# An antibody Fv against ribosomal protein uS15c

Our target is uS15c, a protein of the chloroplast's small ribosomal subunit, from the ferns of Polypodiidae. The site that concerns us combines a helical surface, rich in leucines, with a loop near the end of the chain, where glycines alternate with leucines and basic residues.

Here is the target sequence: MKEHKPIQEYISDKKKNTGFTASQIFYLSDRVLKLTSHLQIHTKDYSSQIGLWKLLGRRKKLLAYIYKRNTGLFRRIVKDLGLRGLKNV

And here are the starting heavy chain (HC) and light chain (LC) variable domains: VH: EVQLLESGGGLVQPGGSLRLSCAASGFLFGLFGMSWVRQAPGKGLEWVSSIDTDGDSIYYADSVKGRFTISRDNSKNTLYLQMNSLRAEDTAVYYCARSTESSGGYVTGFGVWGQGTTVTVSS VL: QAVLTQPASLSASPGASASLTCTLRSGLKVGDNNIYWYQQKPGSPPQYLLRYGSYSIKQQGSGVPSRFSGSKDASANAGILLISGLQSEDEADYYCMIEHSDDDVFGGGTKLTVL

Co-folded model of the target and the binder:
Amino acid sequence: MKEHKPIQEYISDKKKNTGFTASQIFYLSDRVLKLTSHLQIHTKDYSSQIGLWKLLGRRKKLLAYIYKRNTGLFRRIVKDLGLRGLKNV
Amino acid sequence: EVQLLESGGGLVQPGGSLRLSCAASGFLFGLFGMSWVRQAPGKGLEWVSSIDTDGDSIYYADSVKGRFTISRDNSKNTLYLQMNSLRAEDTAVYYCARSTESSGGYVTGFGVWGQGTTVTVSS
Amino acid sequence: QAVLTQPASLSASPGASASLTCTLRSGLKVGDNNIYWYQQKPGSPPQYLLRYGSYSIKQQGSGVPSRFSGSKDASANAGILLISGLQSEDEADYYCMIEHSDDDVFGGGTKLTVL
Repeated sequence: MKEHKPIQEYISDKKKNTGFTASQIFYLSDRVLKLTSHLQIHTKDYSSQIGLWKLLGRRKKLLAYIYKRNTGLFRRIVKDLGLRGLKNV
Repeated sequence: EVQLLESGGGLVQPGGSLRLSCAASGFLFGLFGMSWVRQAPGKGLEWVSSIDTDGDSIYYADSVKGRFTISRDNSKNTLYLQMNSLRAEDTAVYYCARSTESSGGYVTGFGVWGQGTTVTVSS
Repeated sequence: QAVLTQPASLSASPGASASLTCTLRSGLKVGDNNIYWYQQKPGSPPQYLLRYGSYSIKQQGSGVPSRFSGSKDASANAGILLISGLQSEDEADYYCMIEHSDDDVFGGGTKLTVL
């Protein structure tokens, strides 16, 4: 059970003011997974489709912010999320 | 219902070409990275190529670099694989796969798979 | 050395548990990698089972029973797929996968037989 880091480890990185941003990225990523699963069943729920677009856009902006402030933290976050490659940050 | 349907497989001589297509439905195609994964008869799975949501990032296995070209047309919800200079070792079932989550430009695992299309390269 | 090594076969009894291993080669750390697991029954395409992440993110595939779970064994440098309460329908080939550099790399697969 040592495969998990609590979100509080990311929140505690207050020196560069990125801990709150990191916790929001993980929150948004959880919502992306849930909304993706919802849309696999409810494929014509257009309101949820628009919501998913907005979540992905917001996550991309927060990831770009982390990249500029703390590249090491950025790399840990994207590895944790299973995001492949880094483009257009 | 999420569906991926491959087509374009067939019998071809070594050195020949084929173009595979994968028609997607039941999800927002432009939000997902897409991949091709193949399986030779009686063998395991082998990743072939991946493409991100808008085609800006493209990855190939070393075994196919320079011979295969992945592409997508988001207006037609279709993924493609152009296979040139085919070899006997390219004989396999080719699966179209969608990433495990919407990624906004990044590719993740293989969350949804098609039924596959068979490519046979034989003299 | 192969990037991922899986035993070729494993047998277990109905109702028992099976523990399928996916060992990373020297130079890679299981703690730093998300391990993806796939099931393939004869004549069918693979199916995504789950991902077991390096940190906080886990994902179970759609419709995959909770008796399928992932873990990691850092001392063995291996990802683990645990299948509890084995059923005859669990007889299949199981593949692990990691994202390695620009590549997606599969293990050789394990054939699980339920006797």

Every structure and outcome we discuss is a prediction about the interface, and none has been checked by experiment. Numbering runs sequentially along each chain, without an antibody scheme. Binder residues carry HC or LC, and unlabeled residues belong to the target.

At the start, HC CDR1 lies against the helices, and LC CDR1 and CDR2 hydrogen-bond to Lys79 and Asp80. Both chains meet at Arg84, which forms a salt bridge with LC Asp104.

## HC CDR3 and the surroundings of Arg84

We begin with HC V107T, which is predicted to be neutral. HC Val107 makes a main-chain hydrogen bond to the backbone of Arg84, whereas threonine only brushes Gly82 and Leu83. Threonine has much the same shape and the same backbone atoms, so the missing bond suggests a small shift of the loop.

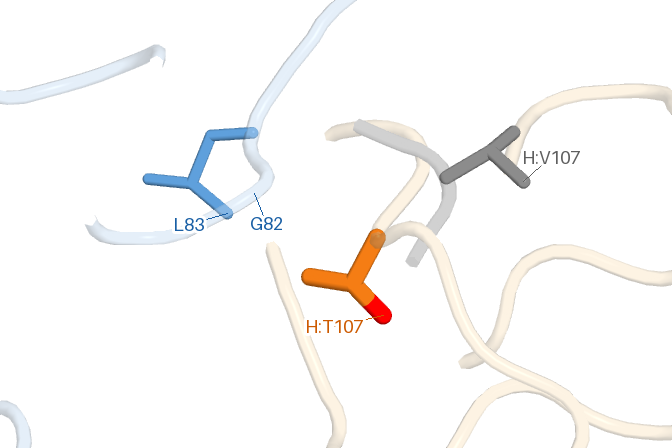
HC V107T near Gly82 and Leu83, with the old binder laid onto the new pose, the old side chain in gray, the new one in orange and target residues in blue. Throughout, dashed lines are the polar contacts of just the one model drawn; the text goes by what most predictions agree on, which may be fewer bonds.

HC V107S also leaves predicted affinity about where it was. Again the bond to Arg84 gives way to glancing contact with Gly82 and Leu83. Since small, polar serine does as well, valine's hydrophobic branch probably contributes little.

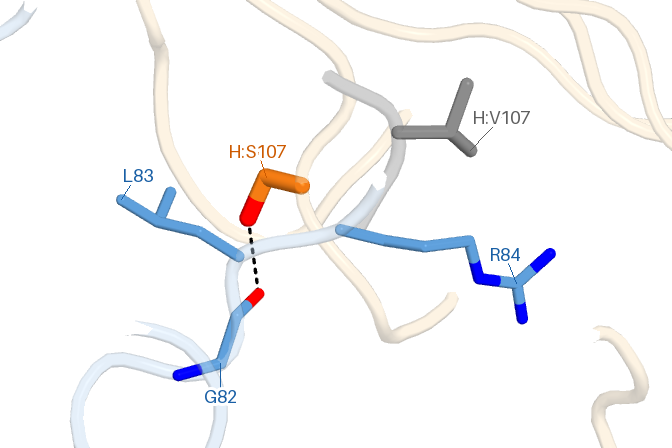
HC V107S beside Gly82, Leu83 and Arg84.

With HC S50R, HC V107Y and LC R51L together, predicted affinity falls steeply. In the parent sequence, HC Ser50 and HC Val107 sit by Arg84, and LC Arg51 grazes Leu33, Leu81 and Gly82. The mutant cannot be placed reliably on the target. Charge repulsion or crowding near Arg84 is plausible, but we have no new contacts to check.

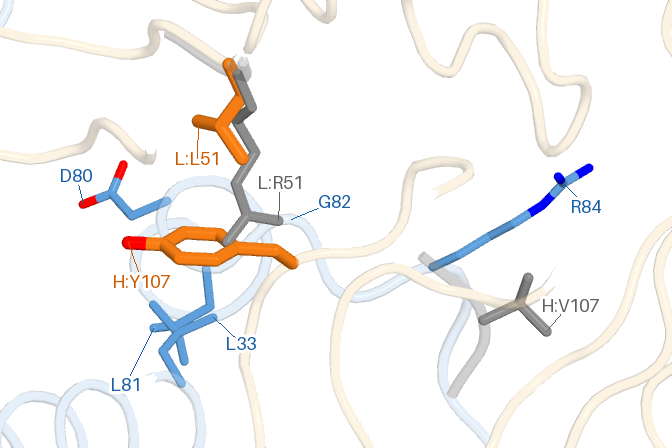
HC V107Y and LC R51L, laid onto the parent's pose, with Leu33, Leu81, Gly82 and Arg84.

HC Y59A is predicted to be tolerated. The tyrosine ring rests against Arg84, and alanine has no lasting contact. Meanwhile, the backbone of LC Asp103 picks up a hydrogen bond to Arg84 and LC Tyr55 meets Ile7, which may compensate. With no net gain, the parent sequence stays.

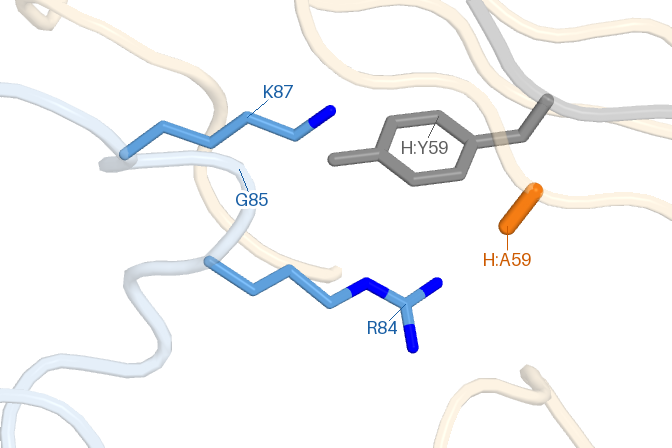
HC Y59A with Arg84, Gly85 and Lys87.

The combination of HC V107W, LC I57F and LC D104Y is computed to be strongly unfavorable. It removes the carboxylate that pairs with Arg84, puts a large ring beside that arginine, and enlarges the side chain lying against Phe26 and Leu81. No dependable binding geometry emerges, so we cannot separate lost charge from added bulk.

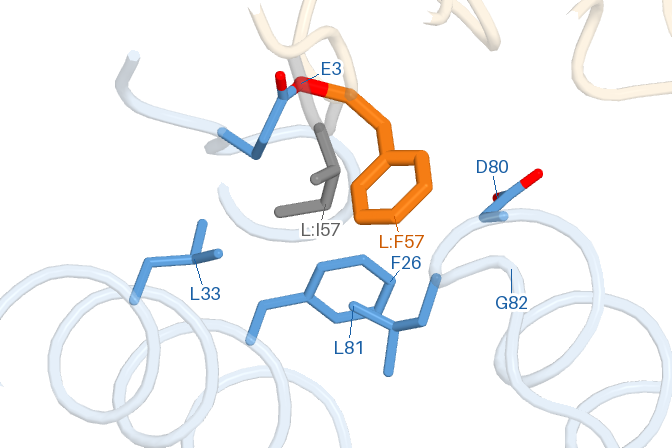
LC I57F among Phe26, Leu33, Asp80 and Leu81.

Next come HC E101L, LC N33W and LC Y52H, and the modelled interface deteriorates sharply. The original residues contact Leu33, Lys79 and Glu3, respectively, while the mutant's placement is uncertain. Tryptophan lacks the amide through which LC Asn33 can hydrogen-bond to Lys79, which is one possible cause.

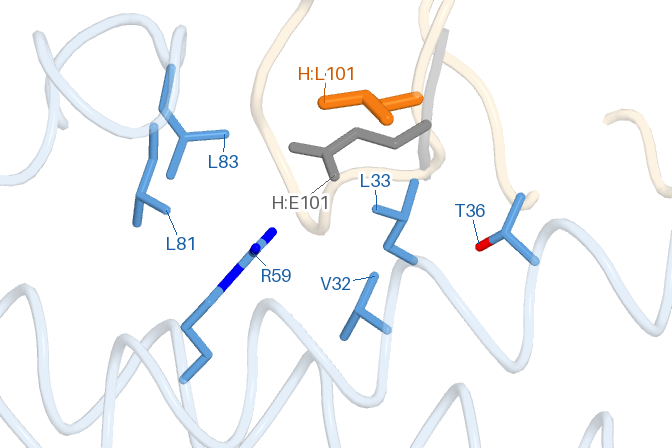
HC E101L with Val32, Leu33, Thr36 and Arg59.

A mutant carrying HC E101W, HC V107W and LC S56I is predicted to be deleterious. Tryptophans replace the residues facing Leu33 and Arg84, and isoleucine replaces a serine that skims His4 and Lys5. Once more, the complex is too uncertain to read. Each mutant with an aromatic at HC 107 fares poorly, suggesting limited room, though other mutations always accompany it.

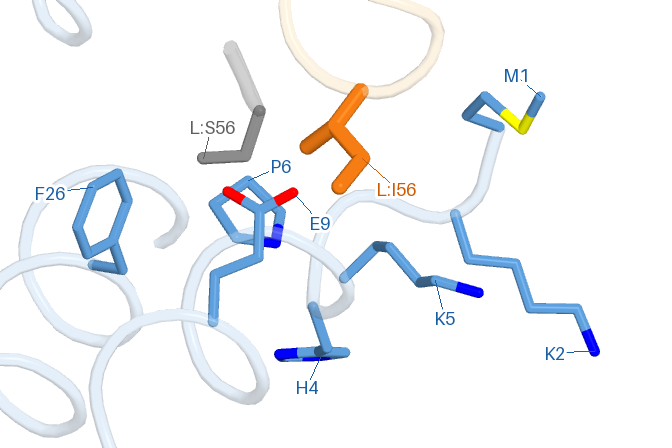
LC S56I near His4, Lys5, Pro6 and Phe26.

## LC CDR3 and the helix around Thr36

Still on the starting sequence, we take LC S54E, LC K58H and LC E99W, and predicted affinity rises greatly. LC Glu99 lies against Arg84 alone, but tryptophan spreads across Lys79, Gly82, Leu83 and Arg84, and its backbone hydrogen-bonds to Lys79. A flat ring should suit an exposed glycine and the aliphatic stems of basic residues.

LC Glu54 gives up serine's hydrogen bond to Asp80, and LC His58 just reaches Leu33, where lysine had no regular partner. Elsewhere, new hydrogen bonds join HC Asp56 to Lys87, HC Thr108 to Arg84 and LC Tyr55 to Asp80, while HC Leu31 leaves Leu52. The gain belongs to the mutations as a set, and all three enter the parent sequence.

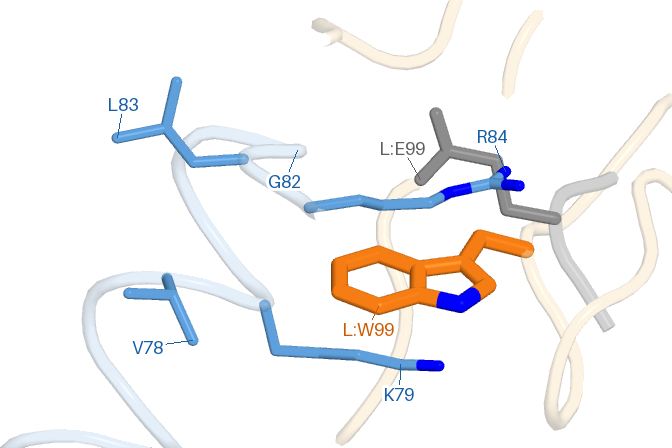
LC E99W with Lys79, Gly82, Leu83 and Arg84.

On this background, HC S102A is predicted to be beneficial. Serine hydrogen-bonds to Thr36 through its backbone and its hydroxyl. Alanine keeps the backbone bond and settles against Leu52, and neighboring HC Glu101 now meets Val32. A methyl group seems to suit this hydrophobic patch better, even though bonds from HC Asp56 to Lys87 and LC Arg51 to Leu81 disappear. We carry the alanine forward.

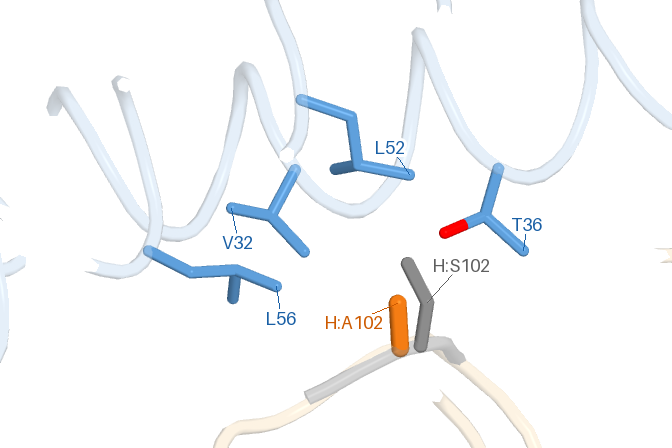
HC S102A among Val32, Thr36, Leu52 and Leu56.

LC I57L, LC W99Q and LC D103G together leave the modelled interface about as good as before. Glutamine retains only tryptophan's contact with Arg84, and glycine, like the aspartate it replaces, hardly reaches that residue. Backbone bonds from LC CDR2 to Asp80 also go. However, leucine lies against Phe26, Ser29 and Leu81, where this parent's isoleucine has no stable contact, and that may offset the losses. So the tryptophan is replaceable in this company, although the parent sequence keeps it.

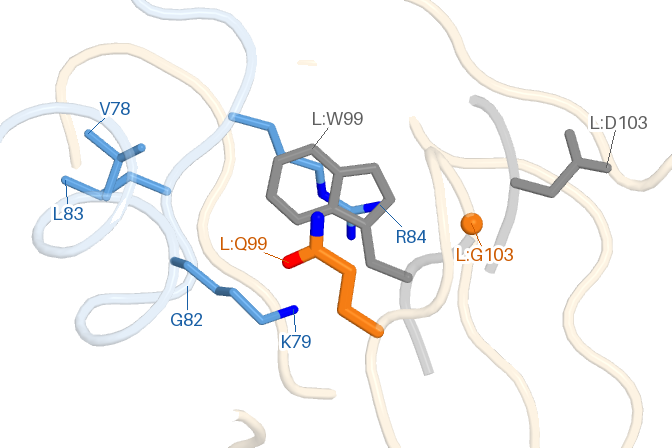
LC W99Q and LC D103G with Lys79, Gly82, Leu83 and Arg84.

For HC V112I, the prediction is neutral. Valine only grazes Gln40, and isoleucine makes no persistent contact. The position seems too peripheral for an extra carbon to matter, and valine stays.

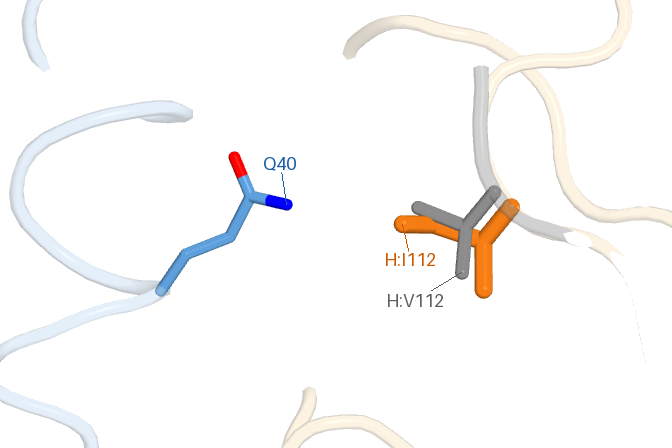
HC V112I and Gln40.

The set LC D32L, LC Y55H and LC W99P is predicted to be severely damaging. LC Leu32 trades a faint contact with Lys79 for His4 and Arg76. LC His55 keeps Phe26 and the backbone bond to Asp80, but exchanges Pro6 and Tyr10 for Ile7. Proline, with neither a broad ring nor a backbone NH, retains just a trace of contact with Lys79.

Across the interface, HC Tyr106 and HC Thr108 lose their bonds to the backbone of Arg84 and Gly82. A looser hold on this loop may outweigh the new contacts, which include a salt bridge from HC Glu101 to Arg59.

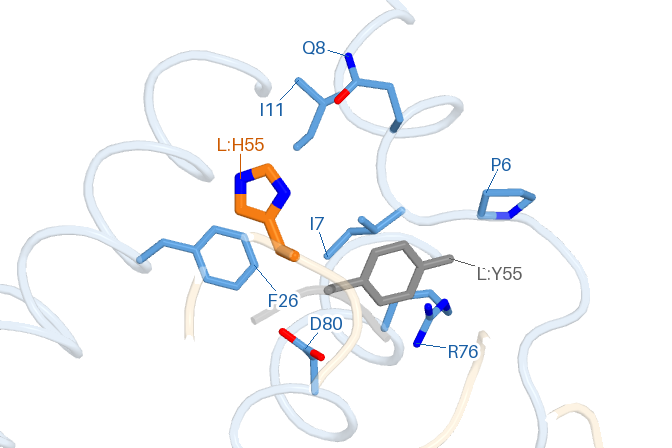
LC Y55H with Pro6, Ile7, Phe26 and Asp80.

## The CDR2 loops and the middle of HC CDR3

Turning to HC D52N, we see the modelled interface improve. Aspartate forms a salt bridge with Lys87, whereas asparagine hydrogen-bonds to the backbone of Gly85. HC Arg98 also gains a bond to Gln40, and LC Glu54 loses its backbone bond to Asp80. An amide can donate a hydrogen bond, and holding the target's main chain may be worth more than pairing with a flexible lysine. This mutant becomes the parent sequence.

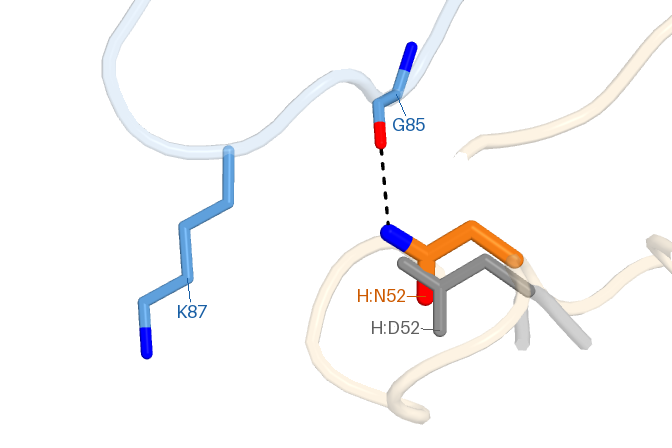
HC D52N with Gly85 and Lys87.

LC I57L, now alone, makes no appreciable difference to predicted affinity. Isoleucine here touches His4, while leucine turns to Ser29, Asp30 and Leu33. LC Tyr55 gains Pro6, but LC Gln59 loses Leu33. This looks like an even exchange, and it is not kept.

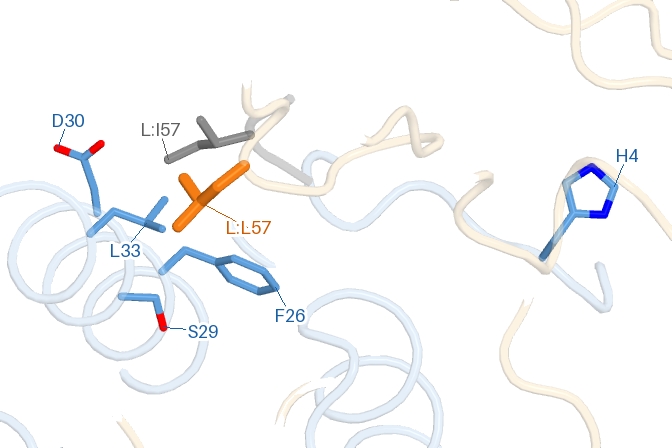
LC I57L with His4, Ser29, Asp30 and Leu33.

When HC F32Y, HC A102S and HC S103P are combined, predicted affinity falls a long way. HC Tyr32 bonds to Gln40, where phenylalanine lay against Thr36. The restored serine touches Leu33, without alanine's Thr36 bond or Leu52 contact. Proline, replacing a scarcely engaged serine, takes over Val32, Thr36 and Leu52 and makes a backbone bond to Arg59.

Although HC Ser57 gains Gly85, HC Val2 and HC Arg98 lose Gln40, and HC Leu31 loses Leu56. The heavy chain appears to sit differently on the helices, but we cannot blame any one mutation.

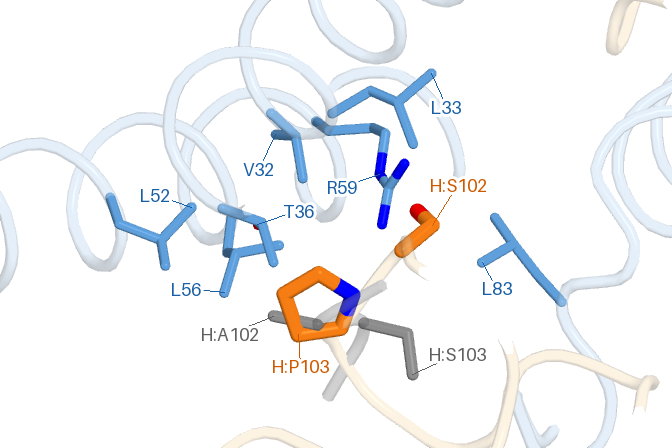
HC S103P and HC A102S with Val32, Leu33, Thr36, Leu52 and Arg59.

HC G105Y is computed to be unfavorable. Glycine lightly touches Arg84, Gly85 and Leu86. Tyrosine lies against Lys60 and Leu86, and LC His58 gains a bond to His4, but LC Asp102 loses its backbone bond to Arg84. Glycine's small size or flexibility may matter more than the added surface.

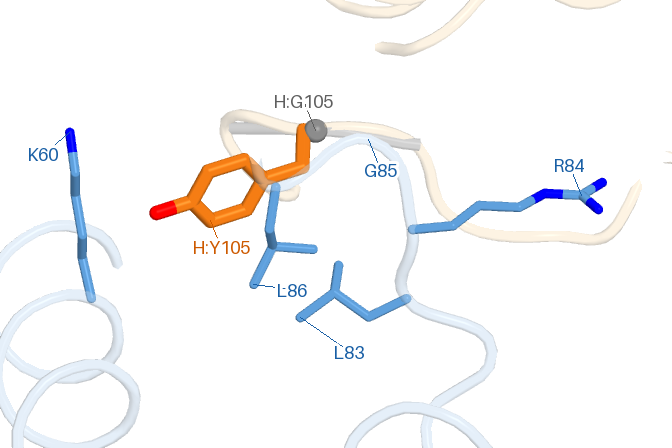
HC G105Y with Lys60, Arg84, Gly85 and Leu86.

By itself, LC Y55H is predicted to be neutral, so tyrosine remains. Tyrosine rests on Asp80, and histidine finds Ile7 and Phe26 instead. Either ring seems acceptable, which suggests that the earlier loss with this mutation owes more to LC D32L, LC W99P or the combination.

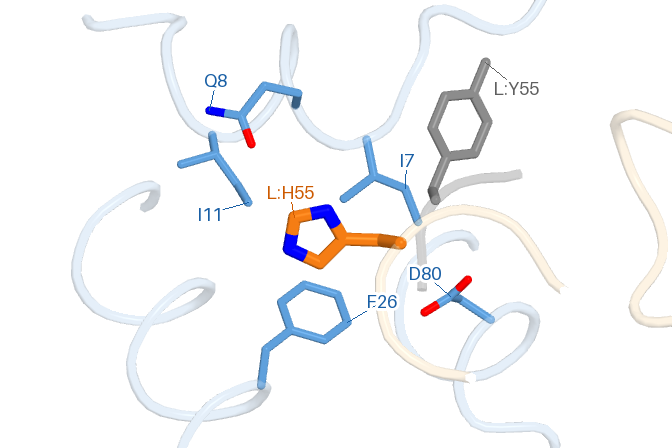
LC Y55H with Ile7, Phe26 and Asp80.

## The interface as a whole

The best-ranked design carries HC D52N and S102A with LC S54E, K58H and E99W. Its interface is modelled with confidence, and its predicted affinity is far above that of the start.

Its sequence is: VH: EVQLLESGGGLVQPGGSLRLSCAASGFLFGLFGMSWVRQAPGKGLEWVSSINTDGDSIYYADSVKGRFTISRDNSKNTLYLQMNSLRAEDTAVYYCARSTEASGGYVTGFGVWGQGTTVTVSS VL: QAVLTQPASLSASPGASASLTCTLRSGLKVGDNNIYWYQQKPGSPPQYLLRYGEYSIHQQGSGVPSRFSGSKDASANAGILLISGLQSEDEADYYCMIWHSDDDVFGGGTKLTVL

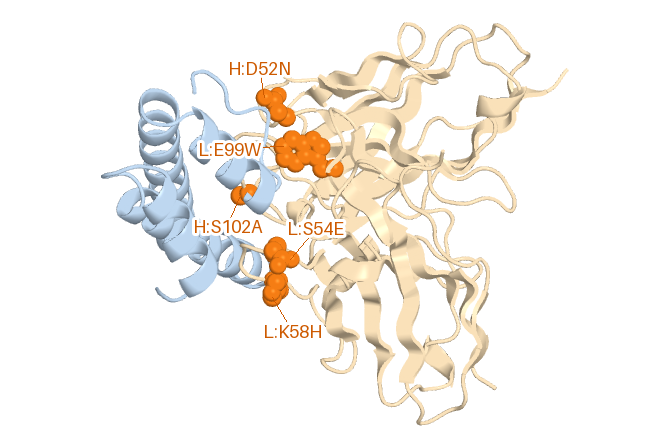
The whole final complex, with the target in pale blue, the binder in pale orange and side chains that differ from the start as orange spheres.

So what does this target want? The predictions favor a binder that holds the stretch from Lys79 to Gly85, largely by its backbone. HC Tyr106 and HC Thr108 pair with that main chain, and an amide is preferred to an acid at HC 52. LC Asn33 and LC Asn34 bond to Lys79 and Asp80, while Arg84 meets the backbone of LC Asp102 and the charge of LC Asp104. Tryptophan at LC 99 covers this stretch well, though its own contribution is never isolated.

On the helices, the predictions favor small, nonpolar alanine at HC 102, alongside the hydrophobic contacts of HC Leu31 and HC Phe32. They leave latitude for alanine at HC 59, small polar residues at HC 107, and conservative changes at HC 112, LC 55 and LC 57.

They argue against tyrosine at HC 105. On the weaker evidence of combined mutations, they also discourage aromatics at HC 107, large hydrophobic residues at HC 101, proline at HC 103 or LC 99, and removing the acidic partner of Arg84.